# Nanobody variants against a Bacillales sigma-70-like protein

Target, a sigma-70-like protein from Bacillales: MEMTTTKRQELQRKADVLKQYEVYGYQVAYYLLENEQLAAQAATQALIELLKDEQFFNQPESCQKQRTKQLCMKQSLLAKMSVSASNPSLSRT

Starting nanobody, numbered sequentially: QLQLVESGGGLVQAGGSMRLSCAASRNIDGYIVGWHRQAPGKQRELVAKIYDVYTYYADSVKGRFTISRDNTKNTVYLQMNSLKVEDTAVYYCAARDLDPFEPYWGQGTQVTVSS

Modelled complex:
Amino acid sequence: MEMTTTKRQELQRKADVLKQYEVYGYQVAYYLLENEQLAAQAATQALIELLKDEQFFNQPESCQKQRTKQLCMKQSLLAKMSVSASNPSLSRT
Amino acid sequence: QLQLVESGGGLVQAGGSMRLSCAASRNIDGYIVGWHRQAPGKQRELVAKIYDVYTYYADSVKGRFTISRDNTKNTVYLQMNSLKVEDTAVYYCAARDLDPFEPYWGQGTQVTVSS
């Protein structure tokens, strides 16, 4: 299915907004996980969820930063639980 | 402004137990709260931290220390069991919400483990 020009422009706008929070999101996830690969994974999942949140892109920057923090923390907890379930010998609490 | 007050430190024999408390001046929901310690002549090091259901422990204290929180009292605890002389330090409570990353610090409480 070919995206329309308007859909492509809107997706690009959303991507540009999310770029503002990439470093911050990673820093949040890394602080919780203290693991580069898990932190990158959690931060990426958080940004994917934000891309689906239409209201996010119309919020002021302070609200966007808070939402980014909340999702990165959530995804960090989920990433930690997933590693424990998939490979218990690598799990540490 | 968030204020943290540590208590519970003192003198204890090796092998003993002690519980530290960190009382916050207001709701700490959404904060990552940690215990750090600084022994004489050493750098301050993270001992344990807690956020929601997530806990983290330094390798040197795993299995001996337990961090917990009581949100109804805005208080975080550090239960220290099987204490060793090398656990002797000033213990500091820190709280941060990652916006900014700089923490609020308490004043510290002395823990001295005698052999």

All structures and shifts in binding described here are computational predictions, not measurements.

## Asparagine in place of Gly30, arginine in place of Tyr56

Once these changes are made to the binder, the predicted interaction is strengthened, and the variant becomes the parent for subsequent changes. In CDR2, Arg56 lies against target Glu34 as the tyrosine did, but adds a salt bridge. Position 30, in CDR1, makes no stable contact with either side chain. The charge pair may explain the gain, though neither change is tested alone.

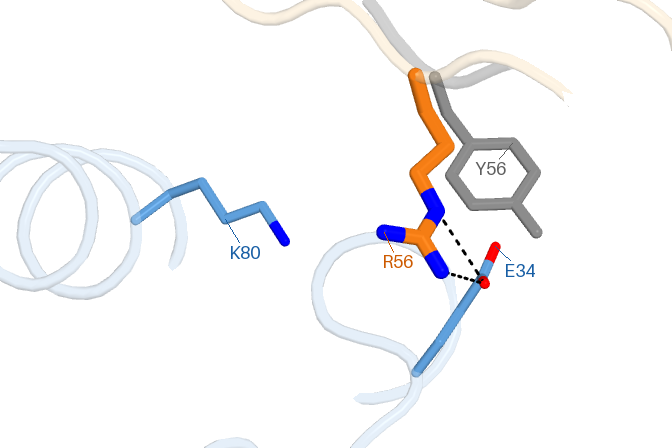
Arginine (orange) in place of Tyr56 (gray), with target Glu34 and Lys80 (blue). These views use one predicted model apiece and draw its polar contacts as dashes; a bond that most other predictions lack is treated as absent in the text.

## Glutamine in place of Pro103

This variant behaves in the model as a severely compromised binder. Pro103, in CDR3, has no lasting contact with the target, so contacts do not explain the loss. Its rigid ring may help shape the loop.

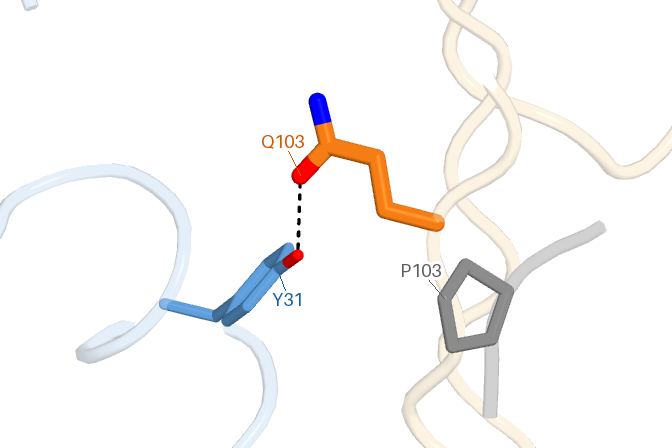
Glutamine in place of Pro103, with target Tyr31.

## Serine in place of both Arg56 and Phe101

The double-serine variant loses much of the parent's predicted binding strength. It gives up the salt bridge to target Glu34 and a CDR3 ring resting on target Tyr24, Gln27 and Val28, and cannot be placed reliably. Either loss could be responsible.

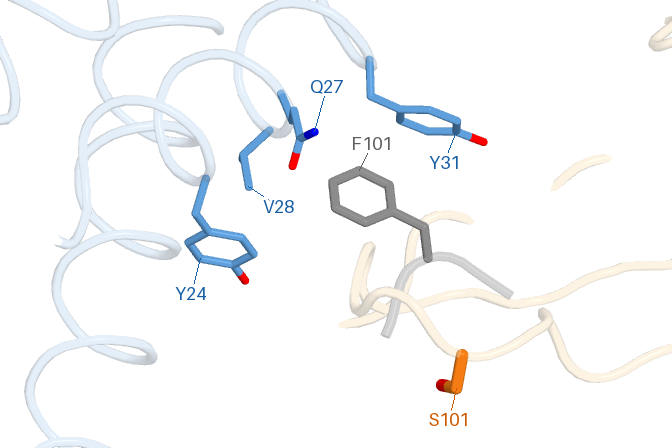
Serine in place of Phe101, overlaid on the parent's pose, with target Tyr24, Gln27, Val28 and Tyr31.

## Aspartate in place of Phe101

One would expect the Asp101 variant to bind far more weakly than the parent. No convincing complex emerges, even with Arg56 retained. A short, charged side chain probably suits the largely hydrophobic patch around target Tyr24 and Val28 poorly.

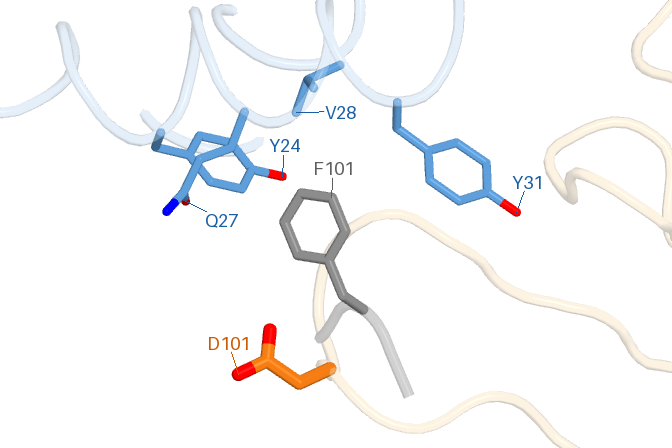
Aspartate in place of Phe101, overlaid on the parent's pose, with target Tyr24, Gln27, Val28 and Tyr31.

## Methionine in place of Leu98

Methionine at this CDR3 position yields a looser predicted binder. It keeps leucine's backbone hydrogen bond to target Tyr24 and its packing against Val28 and Tyr31, and also reaches Lys69. However, binder Phe101 loses contact with target Val28, suggesting that the longer chain disturbs its neighbor.

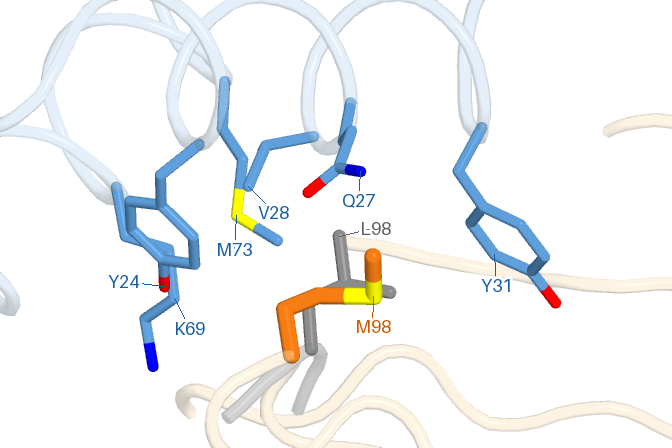
Methionine in place of Leu98, with target Tyr24, Val28, Tyr31 and Lys69.

## Threonine in place of Val53, glutamine in place of Phe101

With both changes made, the predicted interaction is badly undermined. Val53, in CDR2, only grazes target Met81, so the missing Phe101 ring is the likelier cause, although the variant gives no dependable structure to inspect.

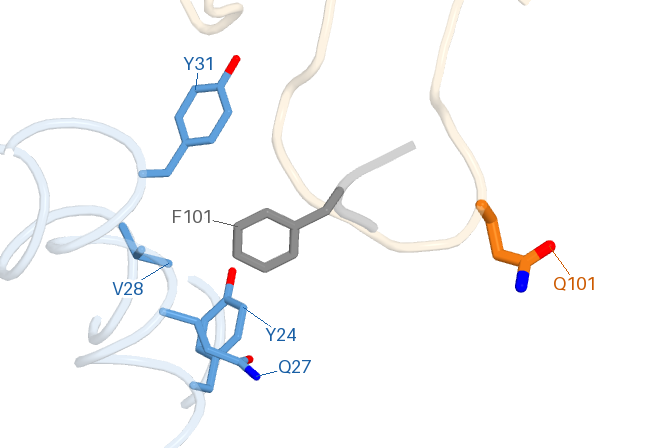
Glutamine in place of Phe101, overlaid on the parent's pose, with target Tyr24, Gln27, Val28 and Tyr31.

## Methionine in place of Tyr51, leucine in place of Tyr54

This CDR2 variant is modelled as a much poorer binder. In the parent, Tyr51 rests on target Met73 and Leu77, while Tyr54 covers target Leu32, Leu77 and Lys80 and hydrogen-bonds to the Leu32 backbone. Without the two tyrosines the binding mode is uncertain, so hydrophobicity alone seems insufficient.

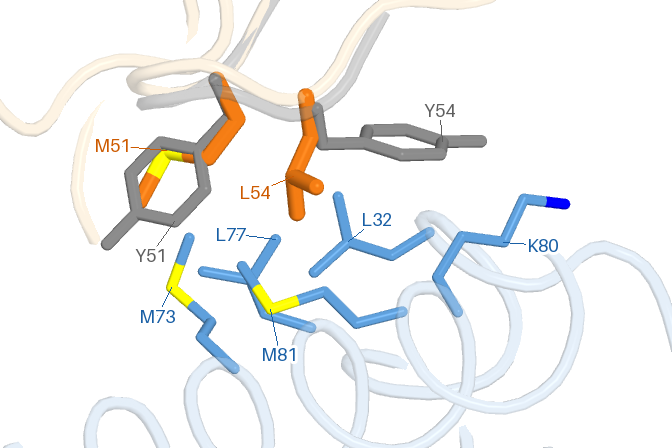
Methionine and leucine in place of Tyr51 and Tyr54, overlaid on the parent's pose, with target Leu32, Met73, Leu77 and Lys80.

## Isoleucine in place of Thr55, threonine in place of Pro100

For predicted binding, this pair is highly beneficial, and the variant becomes the parent. Neither old residue holds a steady contact, nor does Thr100 in CDR3, but Ile55 in CDR2 makes a backbone hydrogen bond to target Lys80.

The binder also shifts. Its Asn30 now hydrogen-bonds to target Lys69, its Tyr51 meets that lysine, and its Asp52 meets target Met73. In exchange, binder Ile32 leaves target Met73, binder Tyr51 leaves target Leu77, and binder Arg96 loses its hydrogen bond to target Tyr31. The gain may come from this reseating, but neither change can be credited alone.

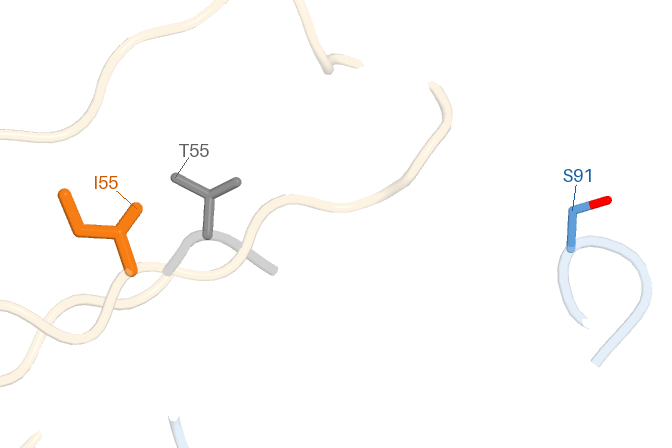
Isoleucine in place of Thr55, with target Ser91.

## Valine in place of Ile55, tryptophan in place of Leu98

This variant is expected to bind much more weakly than its new parent. Val55 loses the hydrogen bond to target Lys80. Where Leu98 packs only against target Lys69, tryptophan adds Val28, Tyr31, Leu32 and Met73. Yet binder Ile32 and Tyr51 both come off target Leu32, and Tyr51 also off Lys69, so the bulky ring may displace better contacts.

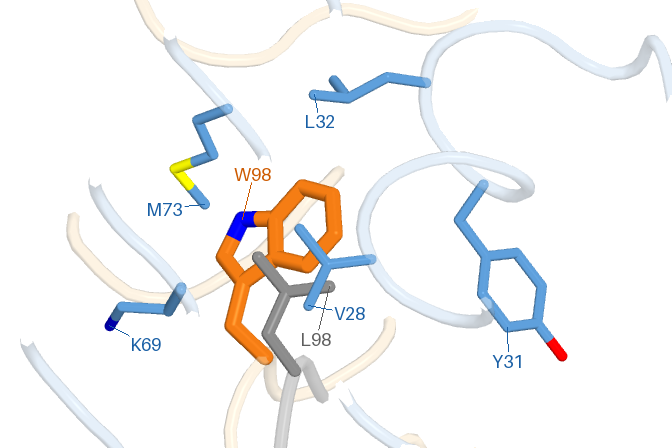
Tryptophan in place of Leu98, with target Val28, Tyr31, Leu32, Lys69 and Met73.

## Proline in place of Arg56, tyrosine in place of Arg96

Together these changes yield a far looser predicted binder. In the parent, Arg56 now hydrogen-bonds to the backbone of target Leu33, and Arg96 in CDR3 lies against target Tyr31. Proline may distort CDR2, or tyrosine may fit poorly; the variant's structure is too uncertain to tell.

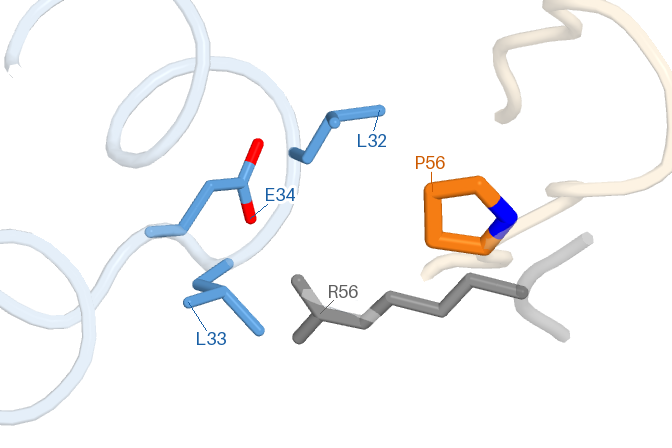
Proline in place of Arg56, with target Leu32, Leu33 and Glu34.

## Threonine in place of Lys49, leucine in place of Tyr51

This variant's computed interaction weakens sharply against the parent's. Lys49, in CDR2, forms a salt bridge with target Glu34, hydrogen-bonds to the Tyr31 backbone and touches Leu32; the short, neutral threonine does none of this. Leu51 keeps target Leu32 and Met73 but loses Lys69, and binder Tyr54 moves its hydrogen bond from the target's Leu32 backbone to that of Met73. Both changes may contribute.

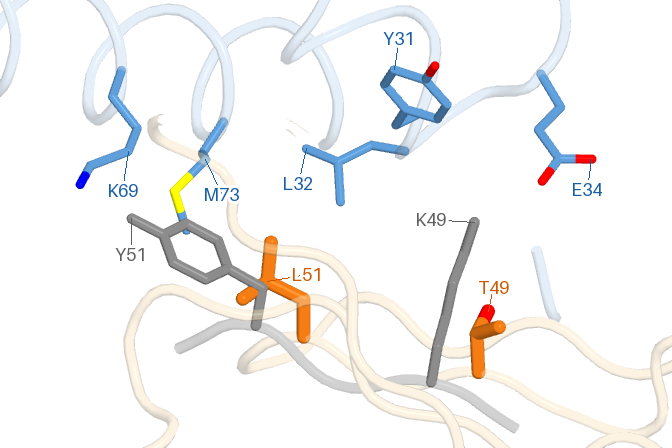
Threonine and leucine in place of Lys49 and Tyr51, with target Tyr31, Leu32, Glu34, Lys69 and Met73.

## Tyrosine in place of Asn30

Once tyrosine is introduced, predicted binding is greatly weakened. The hydrogen bond to target Lys69 gives way to a glancing touch. Binder Tyr51 also loses that lysine, and binder Asp52 and Val53 lose target Met73. New bonds from binder Asp99 to target Lys65 and Lys69 apparently cannot compensate.

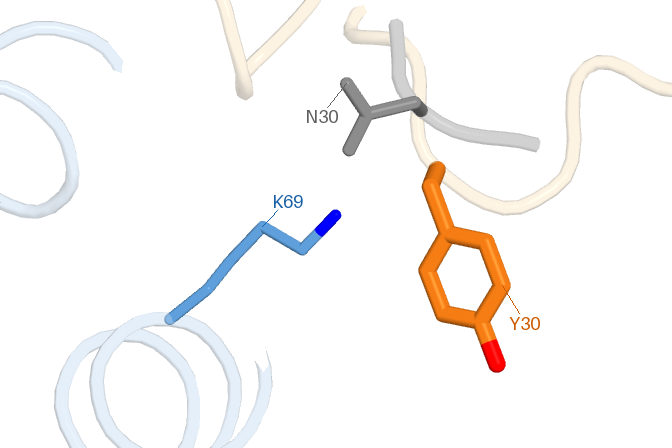
Tyrosine in place of Asn30, with target Lys69.

## Valine in place of Phe101

The Val101 variant behaves as a heavily impaired binder in the prediction, with no well-defined placement. Valine is hydrophobic, but probably too small to span target Tyr24, Gln27, Val28 and Tyr31 as the ring does.

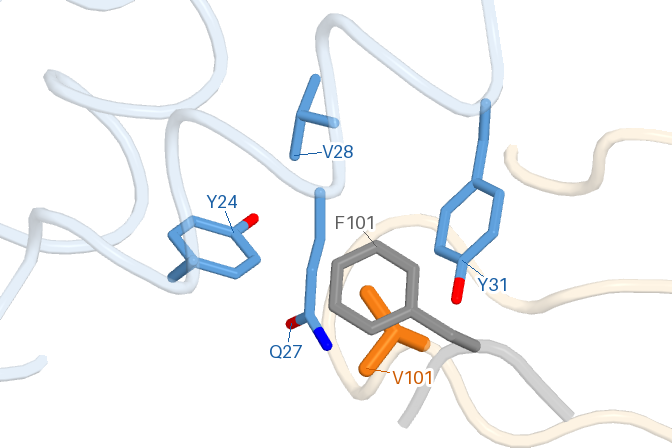
Valine in place of Phe101, with target Tyr24, Gln27, Val28 and Tyr31.

## Tyrosine in place of Ile55

The Tyr55 variant roughly keeps the parent's predicted strength, and Ile55 stays. Both residues hydrogen-bond to target Lys80 through their backbone, which may explain why such different side chains serve similarly.

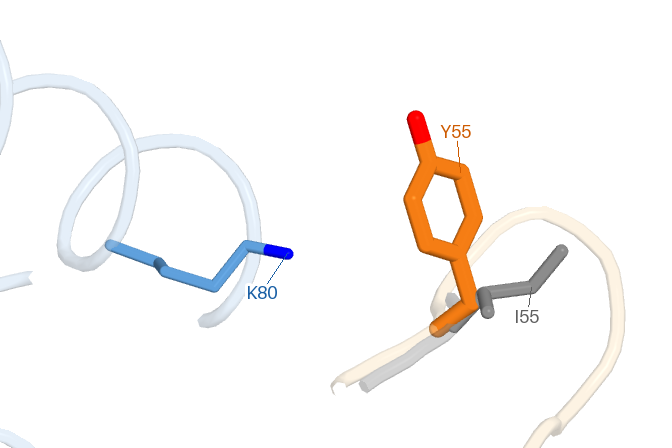
Tyrosine in place of Ile55, with target Lys80.

## Alanine in place of Arg56

As far as modelled binding goes, alanine is beneficial, and it is carried forward. Arginine's hydrogen bond to the target Leu33 backbone is traded for packing against target Lys80 and Thr93. In the shifted pose, a small neutral group may sit beside that lysine more comfortably than a long positive one.

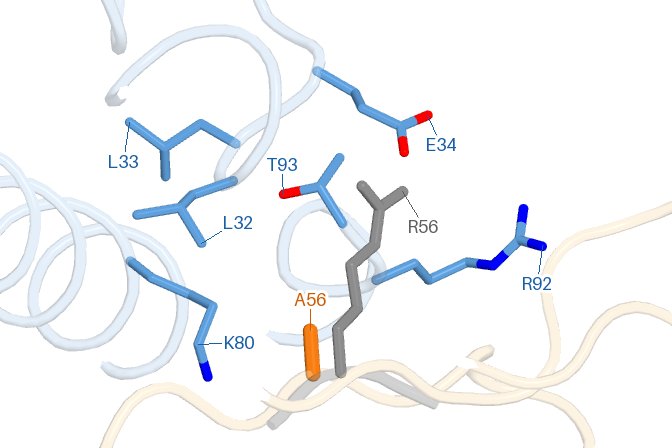
Alanine in place of Arg56, with target Leu33, Glu34, Lys80 and Thr93.

## Valine in place of Arg96

One would expect the Val96 variant to bind far more weakly than the parent. No reliable complex is predicted. The short, branched valine probably cannot reproduce arginine's packing against target Tyr31.

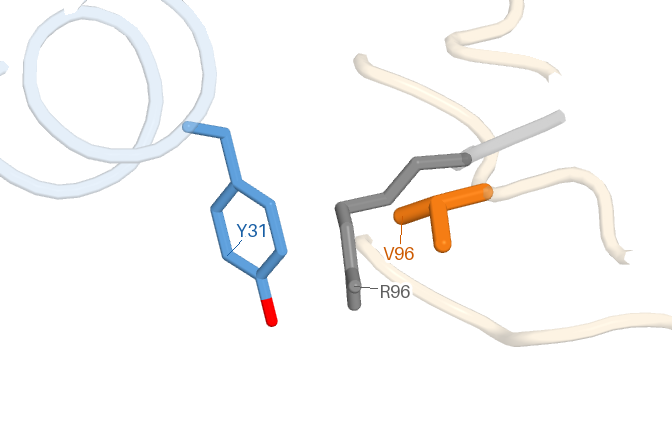
Valine in place of Arg96, with target Tyr31.

## The best design and what the predictions favor

The best design carries Asn30, Ile55, Ala56 and Thr100, and is predicted to bind far better than the starting nanobody: QLQLVESGGGLVQAGGSMRLSCAASRNIDNYIVGWHRQAPGKQRELVAKIYDVYIAYADSVKGRFTISRDNTKNTVYLQMNSLKVEDTAVYYCAARDLDTFEPYWGQGTQVTVSS

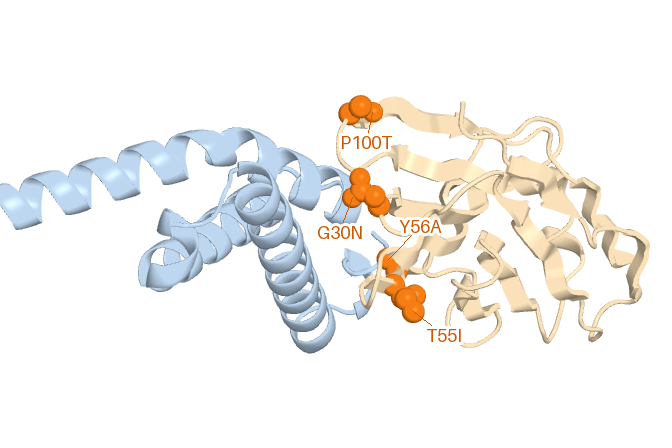
The final complex, with the target pale blue, the binder pale orange and side chains that differ from the start as orange spheres.

Against the target helix bearing Tyr24, Val28 and Tyr31, the predictions favor an aromatic ring at binder position 101, leucine at 98 and the long arginine at 96. On the hydrophobic surface formed by target Leu32, Met73 and Leu77, they favor keeping binder Tyr51 and Tyr54, although these are only changed in combinations.

Around this core, the preferred side chains are polar: binder Lys49 for target Glu34, and binder Asn30 for target Lys69. The final model also has salt bridges from binder Asp99 to target Lys65 and from framework Asp59 to target Arg92, both untested. Beside target Lys80, binder position 55 accepts isoleucine or tyrosine with the backbone hydrogen bond intact, and position 56 favors the small alanine in the final pose.

The predictions argue against small or polar replacements for Phe101, extra bulk at binder positions 30 and 98, and assuming that Pro103 is free to change because it makes no contact. A side chain that touches more of the target can still be a poor trade when its neighbors lose their own packing.